Student: Which surface does this small helical binder cover on its target, the ribosomal silencing factor RsfS from Catonella?

The target sequence: MDNILDAVRITCKALDEHLANDIKVIDIGHLTTISEYFVIADAKNDNQMKALQEAVEESLGKAGINPERIEGNRSEHWILMDFGEFVVHIFSREDREFYNIERIWSDGKMLDVDMLIK

The starting binder: SREEITEDFKKRIKILLKRLKKYDDDEVVKEIIKYIEDFLKKGDFSIKELLLLLYKLIEAEREMRKKGNNEVRDILLELIDEVMDIIVEKIKNQ

In silico complex, binder last:
Amino acid sequence: MDNILDAVRITCKALDEHLANDIKVIDIGHLTTISEYFVIADAKNDNQMKALQEAVEESLGKAGINPERIEGNRSEHWILMDFGEFVVHIFSREDREFYNIERIWSDGKMLDVDMLIK
Amino acid sequence: SREEITEDFKKRIKILLKRLKKYDDDEVVKEIIKYIEDFLKKGDFSIKELLLLLYKLIEAEREMRKKGNNEVRDILLELIDEVMDIIVEKIKNQ
Repeated sequence: MDNILDAVRITCKALDEHLANDIKVIDIGHLTTISEYFVIADAKNDNQMKALQEAVEESLGKAGINPERIEGNRSEHWILMDFGEFVVHIFSREDREFYNIERIWSDGKMLDVDMLIK
Repeated sequence: SREEITEDFKKRIKILLKRLKKYDDDEVVKEIIKYIEDFLKKGDFSIKELLLLLYKLIEAEREMRKKGNNEVRDILLELIDEVMDIIVEKIKNQ
């Protein structure tokens, strides 16, 4: 059992349950000898930003997984939660569009999120 | 090569940093200058650390947008583009 991927599954389920938009998981572990994932979602408004951050922290916390670093704690724009072997990014939809953030992972190796959360 | 991409990035960031230092009487500008300098000194150009730098630059650009400081905004947007470009290159070339 891949413990990192199980944590990513927990994260994706928490995001999906709170209706996060466009959840993506990018596998960059093939670039190093260590598995590494980026989990990305956007939120439609400030209340959802807060709800998504809380849901991810709570769900992973129940599994004994806590962030090593949080940037933009309770931010309305971009929350970055660093769990070491994977990082969770929650963007406001406005910022995602304004900065054209999509181009970062357009060529990345994507996992099938529907398979992760089934 | 990865070494050439990183060295080119460092050169471009240093040029933009020098331009940004002209506006270092603003506290947001002082803070982002310090962050960029510490980032360059640390020398960790992993995708994770580049995403953290991108986060900081976007926060600074948002603050300058609120203040209407277009000269600083232009520099920050160039920095944002450079960081996004190197992240894209690292994803493609690895």

Tutor: Its third and fourth helices lie across a face formed by the target's strands, which carry Phe38, Glu71 and Trp78, and a helical stretch carrying Tyr99 and Ile104. Every structure and outcome here comes from computer prediction, with no binding measured in the lab. Each variant is compared with the parent, the best design up to that point.

Student: What happens with isoleucine 91 to valine? That binder residue rests against the target's Ile104.

Tutor: The variant ties with the parent in silico and is set aside. Valine only grazes the target's Ile104, Asp107 and Gly108, so close packing here seems dispensable.

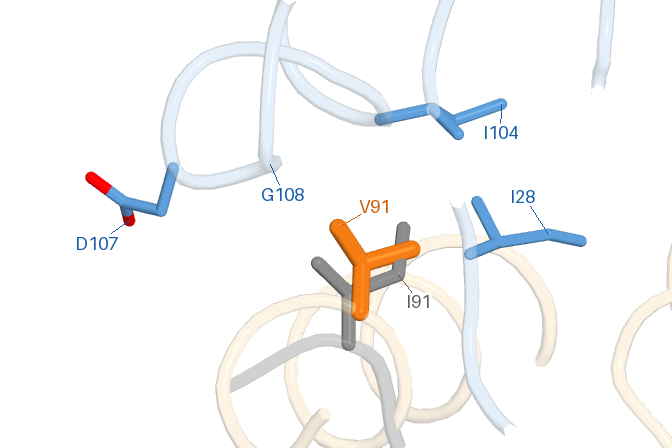
Isoleucine 91 to valine near the target's Ile104, Asp107 and Gly108, with the old side chain gray, the new one orange and target residues blue. These views use one predicted model apiece and draw its polar contacts as dashes; a bond that most other predictions lack is treated as absent in the text.

Student: How about tyrosine 55 to glycine with arginine 62 to glutamine? Tyr55 lies against the target's Glu71, Gly72 and Trp78 and hydrogen-bonds to the Gly72 backbone. Arg62 packs and hydrogen-bonds with the target's His77 and forms a salt bridge with Asp95.

Tutor: The pair outperforms in silico and becomes the parent. The backbone of Gly55 hydrogen-bonds to the target's Trp78, while Gln62 keeps the His77 packing and hydrogen-bonds to Asp95 and Tyr99. The binder's Glu59 also engages Trp78, though Leu54 and Ile58 lose touch with it. Removing the bulky tyrosine may let that indole ring settle against the helix, but this variant alone cannot apportion the credit.

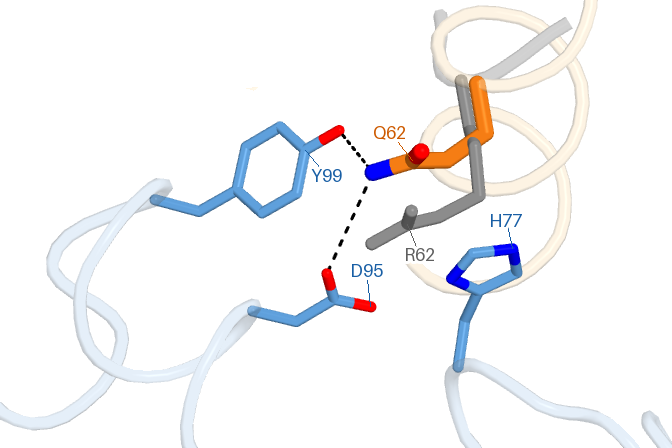
Arginine 62 to glutamine beside the target's His77, Asp95 and Tyr99.

Student: And glutamate 61 to leucine? Glu61 hydrogen-bonds to the target's Tyr99 and leans on it.

Tutor: It underperforms badly in silico, and the complex can no longer be placed with confidence. Leucine can pack against a ring but cannot bond to a tyrosine hydroxyl, which is probably what is missed.

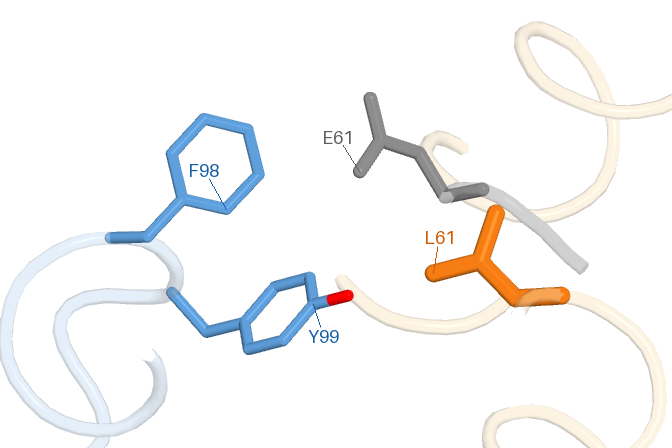
Glutamate 61 to leucine beside the target's Phe98 and Tyr99.

Student: What if we reverse glutamine 62 to arginine? The glutamine touches the target's His77, Asp95 and Tyr99.

Tutor: The result is level in silico, so Gln62 stays. Arginine packs and hydrogen-bonds with His77. Since either residue serves, the earlier gain most likely comes from Gly55.

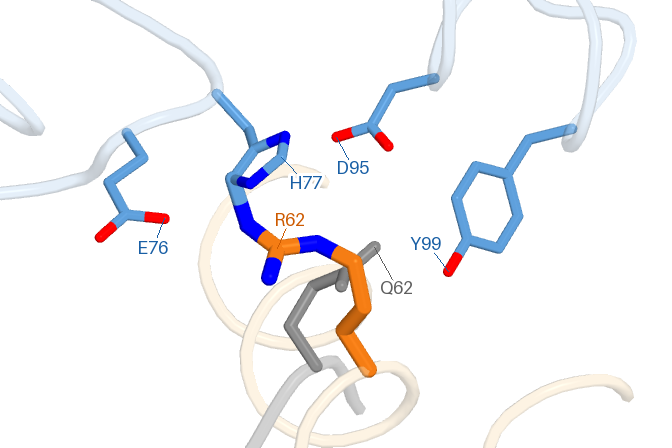
Glutamine 62 to arginine near the target's His77, Asp95 and Tyr99.

Student: What about leucine 51 to arginine, where the binder sits on the target's Phe38 and His89?

Tutor: That underperforms by a wide margin in silico, leaving no reliable binding mode. Leucine suits this largely nonpolar patch, whereas arginine would presumably have to bury a charge there.

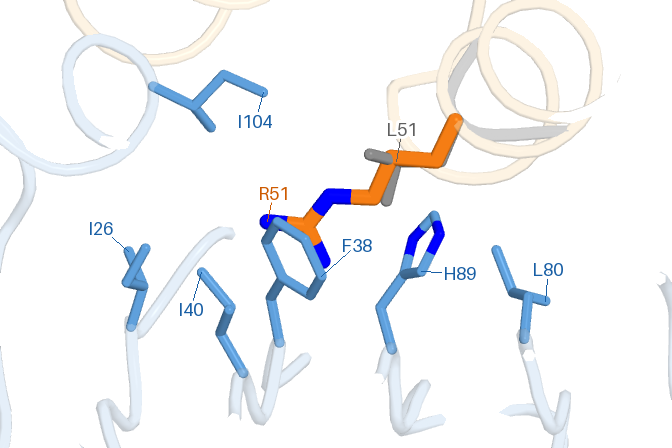
Leucine 51 to arginine, overlaid on the parent's pose, near the target's Phe38, Leu80 and His89.

Student: Take lysine 56 to valine together with isoleucine 58 to lysine. Lys56 has a salt bridge to the target's Glu71, and Ile58 packs against its Tyr99.

Tutor: In silico the variant underperforms heavily, with no trustworthy arrangement of the chains. It removes a charge pair and puts a charge where a hydrocarbon met an aromatic ring. Either could be responsible.

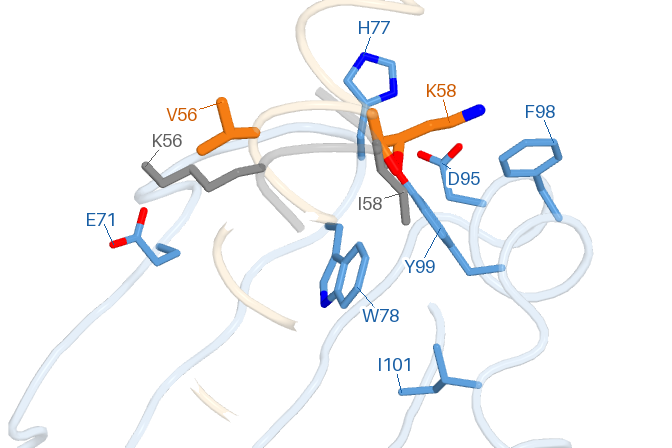
Isoleucine 58 to lysine and lysine 56 to valine near the target's Glu71, Trp78 and Tyr99.

Student: And arginine 2 to tyrosine with glutamate 61 to lysine? Arg2 just brushes the target's His30, while Glu61 holds its Tyr99.

Tutor: This also underperforms sharply in silico, and the docking is uncertain. I suspect position 61, since it is sensitive on its own and lysine cannot accept a hydrogen bond as glutamate does. The mutation at position 2 is not ruled out, though.

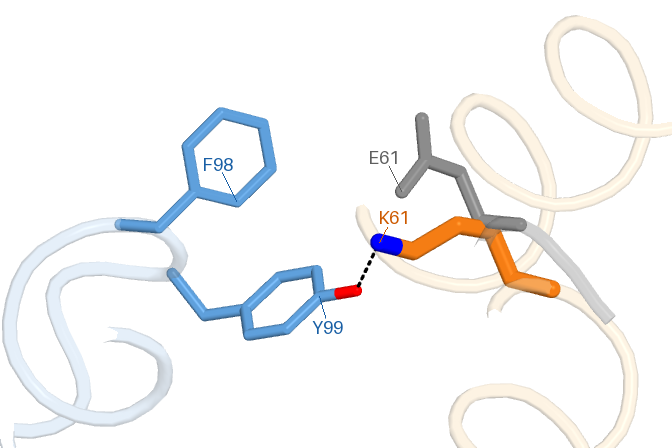
Glutamate 61 to lysine beside the target's Phe98 and Tyr99.

Student: What does valine 72 to alanine do? This residue in the binder's fourth helix has no lasting contact with the target.

Tutor: It makes no real difference in silico, and the parent stands. Alanine also stays clear of the target and is comfortable in a helix.

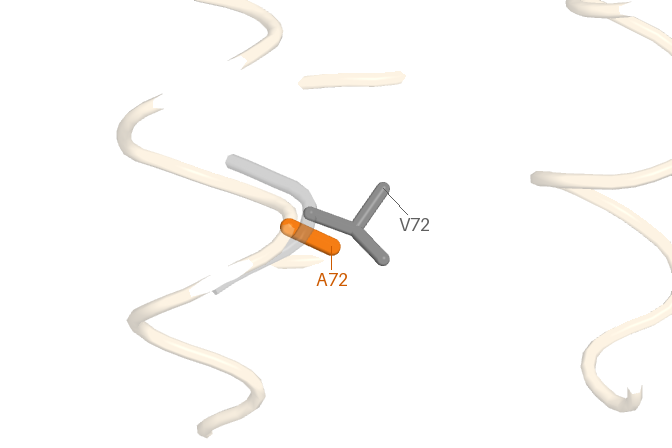
Valine 72 to alanine, with no target residue close enough to draw.

Student: How does leucine 52 to isoleucine fare? Leu52 lies against the target's Glu71 and Leu80.

Tutor: It outperforms in silico and is carried forward. Ile52 keeps both contacts and adds the target's Trp78. The binder's Glu59 gains packing with His77, although Lys48 loses a hydrogen bond to the target's Gly84 backbone. Isoleucine branches nearer the backbone than leucine, which may fit the space beside the tryptophan better.

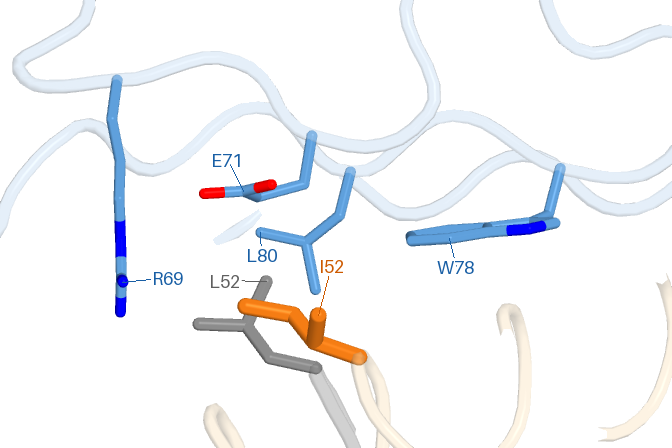
Leucine 52 to isoleucine among the target's Glu71, Trp78 and Leu80.

Student: Suppose we combine isoleucine 52 to leucine with glutamine 62 to methionine. Ile52 touches the target's Glu71, Trp78 and Leu80, and Gln62 now packs against His77 and hydrogen-bonds to Tyr99.

Tutor: The combination underperforms severely in silico. Leu52 gives up Trp78, and Met62 keeps His77 but loses the bond to Tyr99. The binder's Ile58 and Glu59 also come away from His77. Undoing the isoleucine probably costs something, and the size of the drop suggests position 62 also prefers a polar group, as glutamine and arginine both provide.

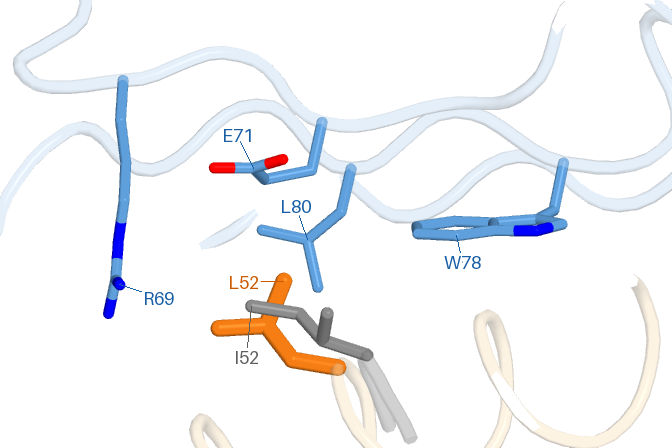
Isoleucine 52 to leucine among the target's Glu71, Trp78 and Leu80.

Student: What about glutamine 94 to asparagine, at the binder's tip? Gln94 hydrogen-bonds to the backbone of the target's Asp27 and rests on Leu31.

Tutor: The two are comparable in silico, so Gln94 remains. The shorter amide bonds to the target's His30 instead, which suggests this edge can swap partners cheaply.

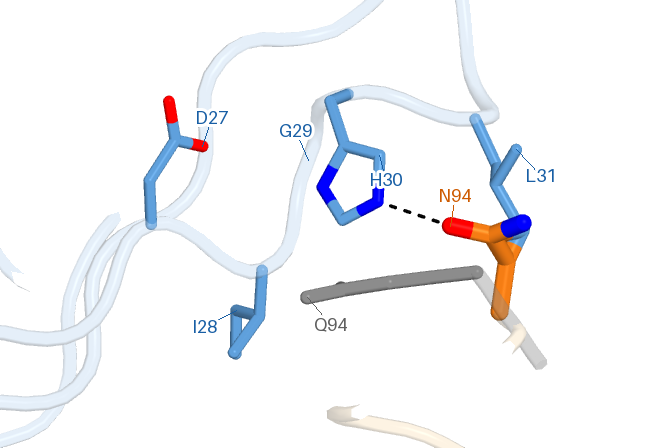
Glutamine 94 to asparagine near the target's Asp27, His30 and Leu31.

Student: And glycine 55 to tyrosine with methionine 84 to tryptophan? Gly55 makes its backbone bond to the target's Trp78, and Met84 nestles among the target's Ile101, Arg103 and Ile104.

Tutor: This variant greatly underperforms in silico and yields no dependable complex. Tyrosine may crowd Trp78, and rigid tryptophan may not fit where flexible methionine does. The starting design docks with Tyr55, which casts suspicion on Trp84, but the effects are not separated.

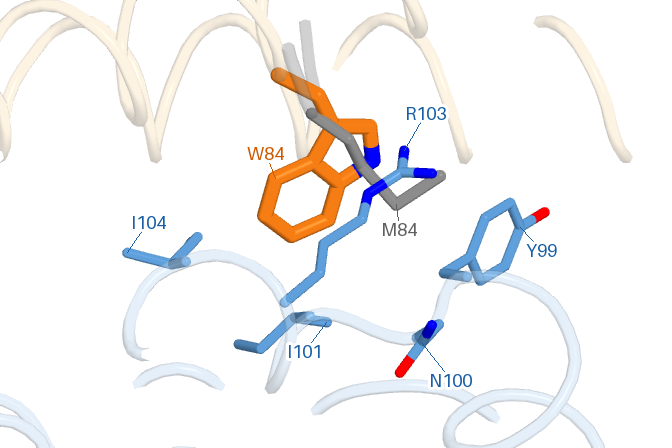
Methionine 84 to tryptophan near the target's Ile101, Arg103 and Ile104.

Student: What does glutamate 61 to histidine do to the packing and hydrogen bond with the target's Tyr99?

Tutor: It matches the parent in silico without replacing it. His61 keeps both interactions and also lies against the target's Phe98. Histidine can accept a hydrogen bond, unlike leucine or lysine, so that ability seems to matter more than negative charge.

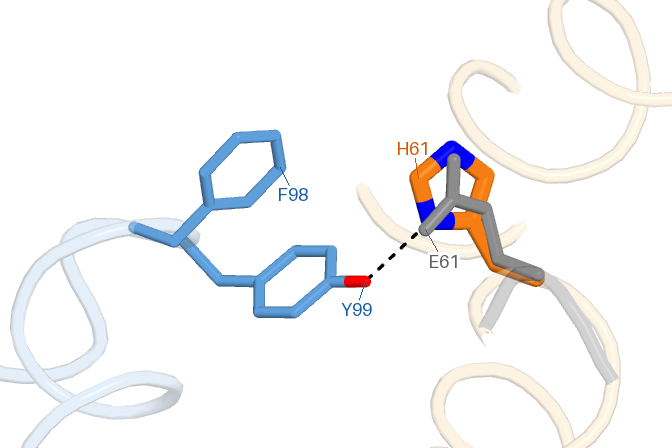
Glutamate 61 to histidine beside the target's Phe98 and Tyr99.

Student: How about isoleucine 47 to tyrosine with glutamate 49 to threonine? In this parent Ile47 scarcely reaches the target's Leu31, and Glu49 forms a salt bridge with its Arg69.

Tutor: They come out even in silico, and neither is kept. Tyr47 packs against the target's Ile28, Glu36 and Val87 and hydrogen-bonds to Glu36, while Thr49 makes no stable contact. The new contacts may offset the lost salt bridge, or both may matter little.

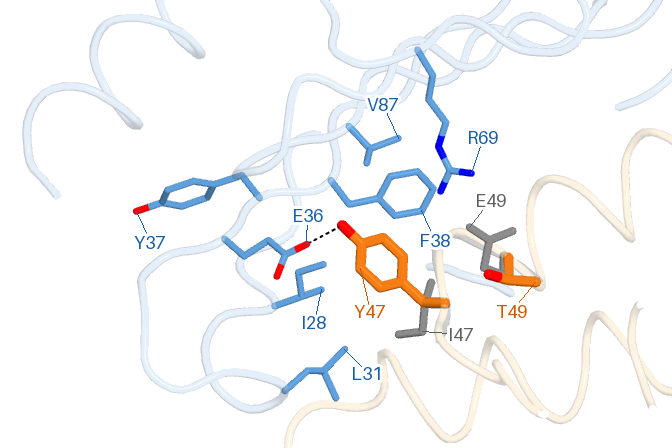
Isoleucine 47 to tyrosine and glutamate 49 to threonine near the target's Ile28, Glu36, Arg69 and Val87.

Student: And glutamate 59 to methionine? Glu59 hydrogen-bonds to the target's Ser75 and Trp78 and packs against His77 and Trp78.

Tutor: The mutation underperforms in silico. Of those contacts, methionine retains only the Trp78 packing, and the binder's Ile52 loses Trp78 as well. The carboxylate's hydrogen bonds probably help organize this patch in a way a nonpolar chain cannot.

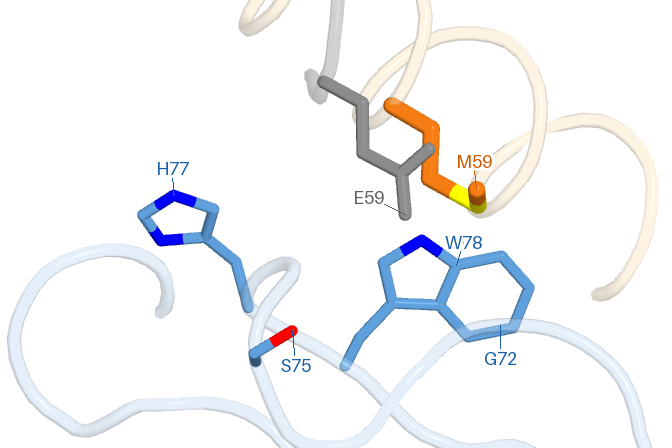
Glutamate 59 to methionine beside the target's Ser75, His77 and Trp78.

Student: What about isoleucine 87 to asparagine, where the binder touches the target's Ile104?

Tutor: The outcome is essentially unchanged in silico, and Ile87 stays. Asparagine still lies against Ile104, so this position apparently need not be hydrophobic.

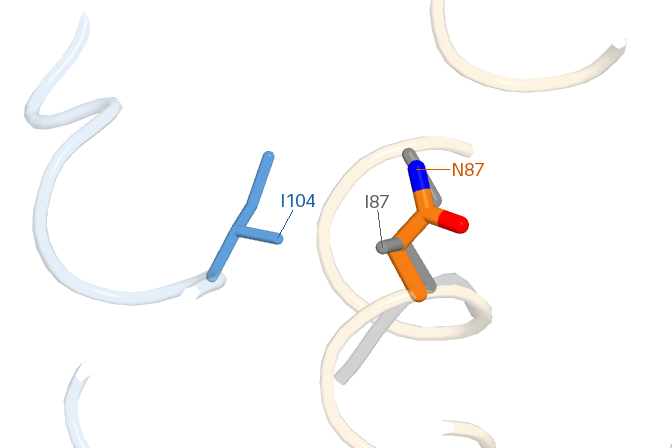
Isoleucine 87 to asparagine beside the target's Ile104.

Student: And lysine 56 to alanine with arginine 65 to isoleucine? Lys56 now packs against the target's Trp78, and Arg65 against its Phe98.

Tutor: Together they underperform markedly in silico. Ala56 hardly reaches Trp78, and Ile65 has no steady partner. The binder also loses Ile52's contact with Trp78 and Glu49's salt bridge to Arg69. Long side chains may be needed to reach these aromatic rings, though neither mutation can be blamed individually.

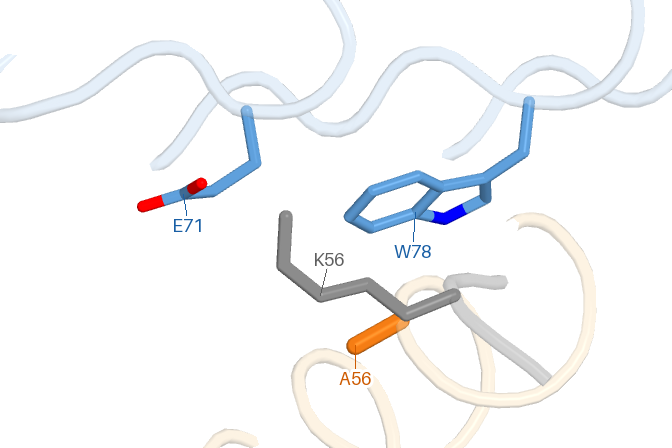
Lysine 56 to alanine near the target's Glu71 and Trp78.

Student: Which design comes out best overall?

Tutor: The one carrying leucine 52 to isoleucine, tyrosine 55 to glycine and arginine 62 to glutamine. It far outperforms the starting binder in silico, and its interface is predicted with confidence.

Its sequence: SREEITEDFKKRIKILLKRLKKYDDDEVVKEIIKYIEDFLKKGDFSIKELLILLGKLIEAEQEMRKKGNNEVRDILLELIDEVMDIIVEKIKNQ

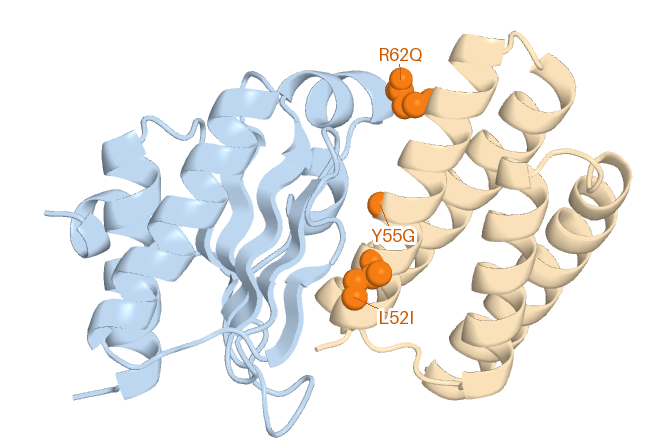
The final complex, with the target pale blue, the binder pale orange and side chains that differ from the start shown as orange spheres.

Student: So what does this target want from a binder?

Tutor: The predictions favor a third helix fitted closely around the target's Trp78, with glycine at binder position 55 to leave room, isoleucine at 52 to pack, and glutamate at 59 to hydrogen-bond. They also favor nonpolar Leu51 against the target's Phe38 and His89, a hydrogen-bond acceptor such as glutamate or histidine at 61 for Tyr99, and glutamine or arginine at 62 beside His77.

The binder's Lys56, Ile58, Arg65 and Met84 look worth keeping, although that evidence comes only from paired mutations. Positions 72, 87, 91 and 94 tolerate the substitutions tried. For predicted binding, avoid a charge at 51, nonpolar replacements at 59 and 61, and probably extra bulk at 55 or 84.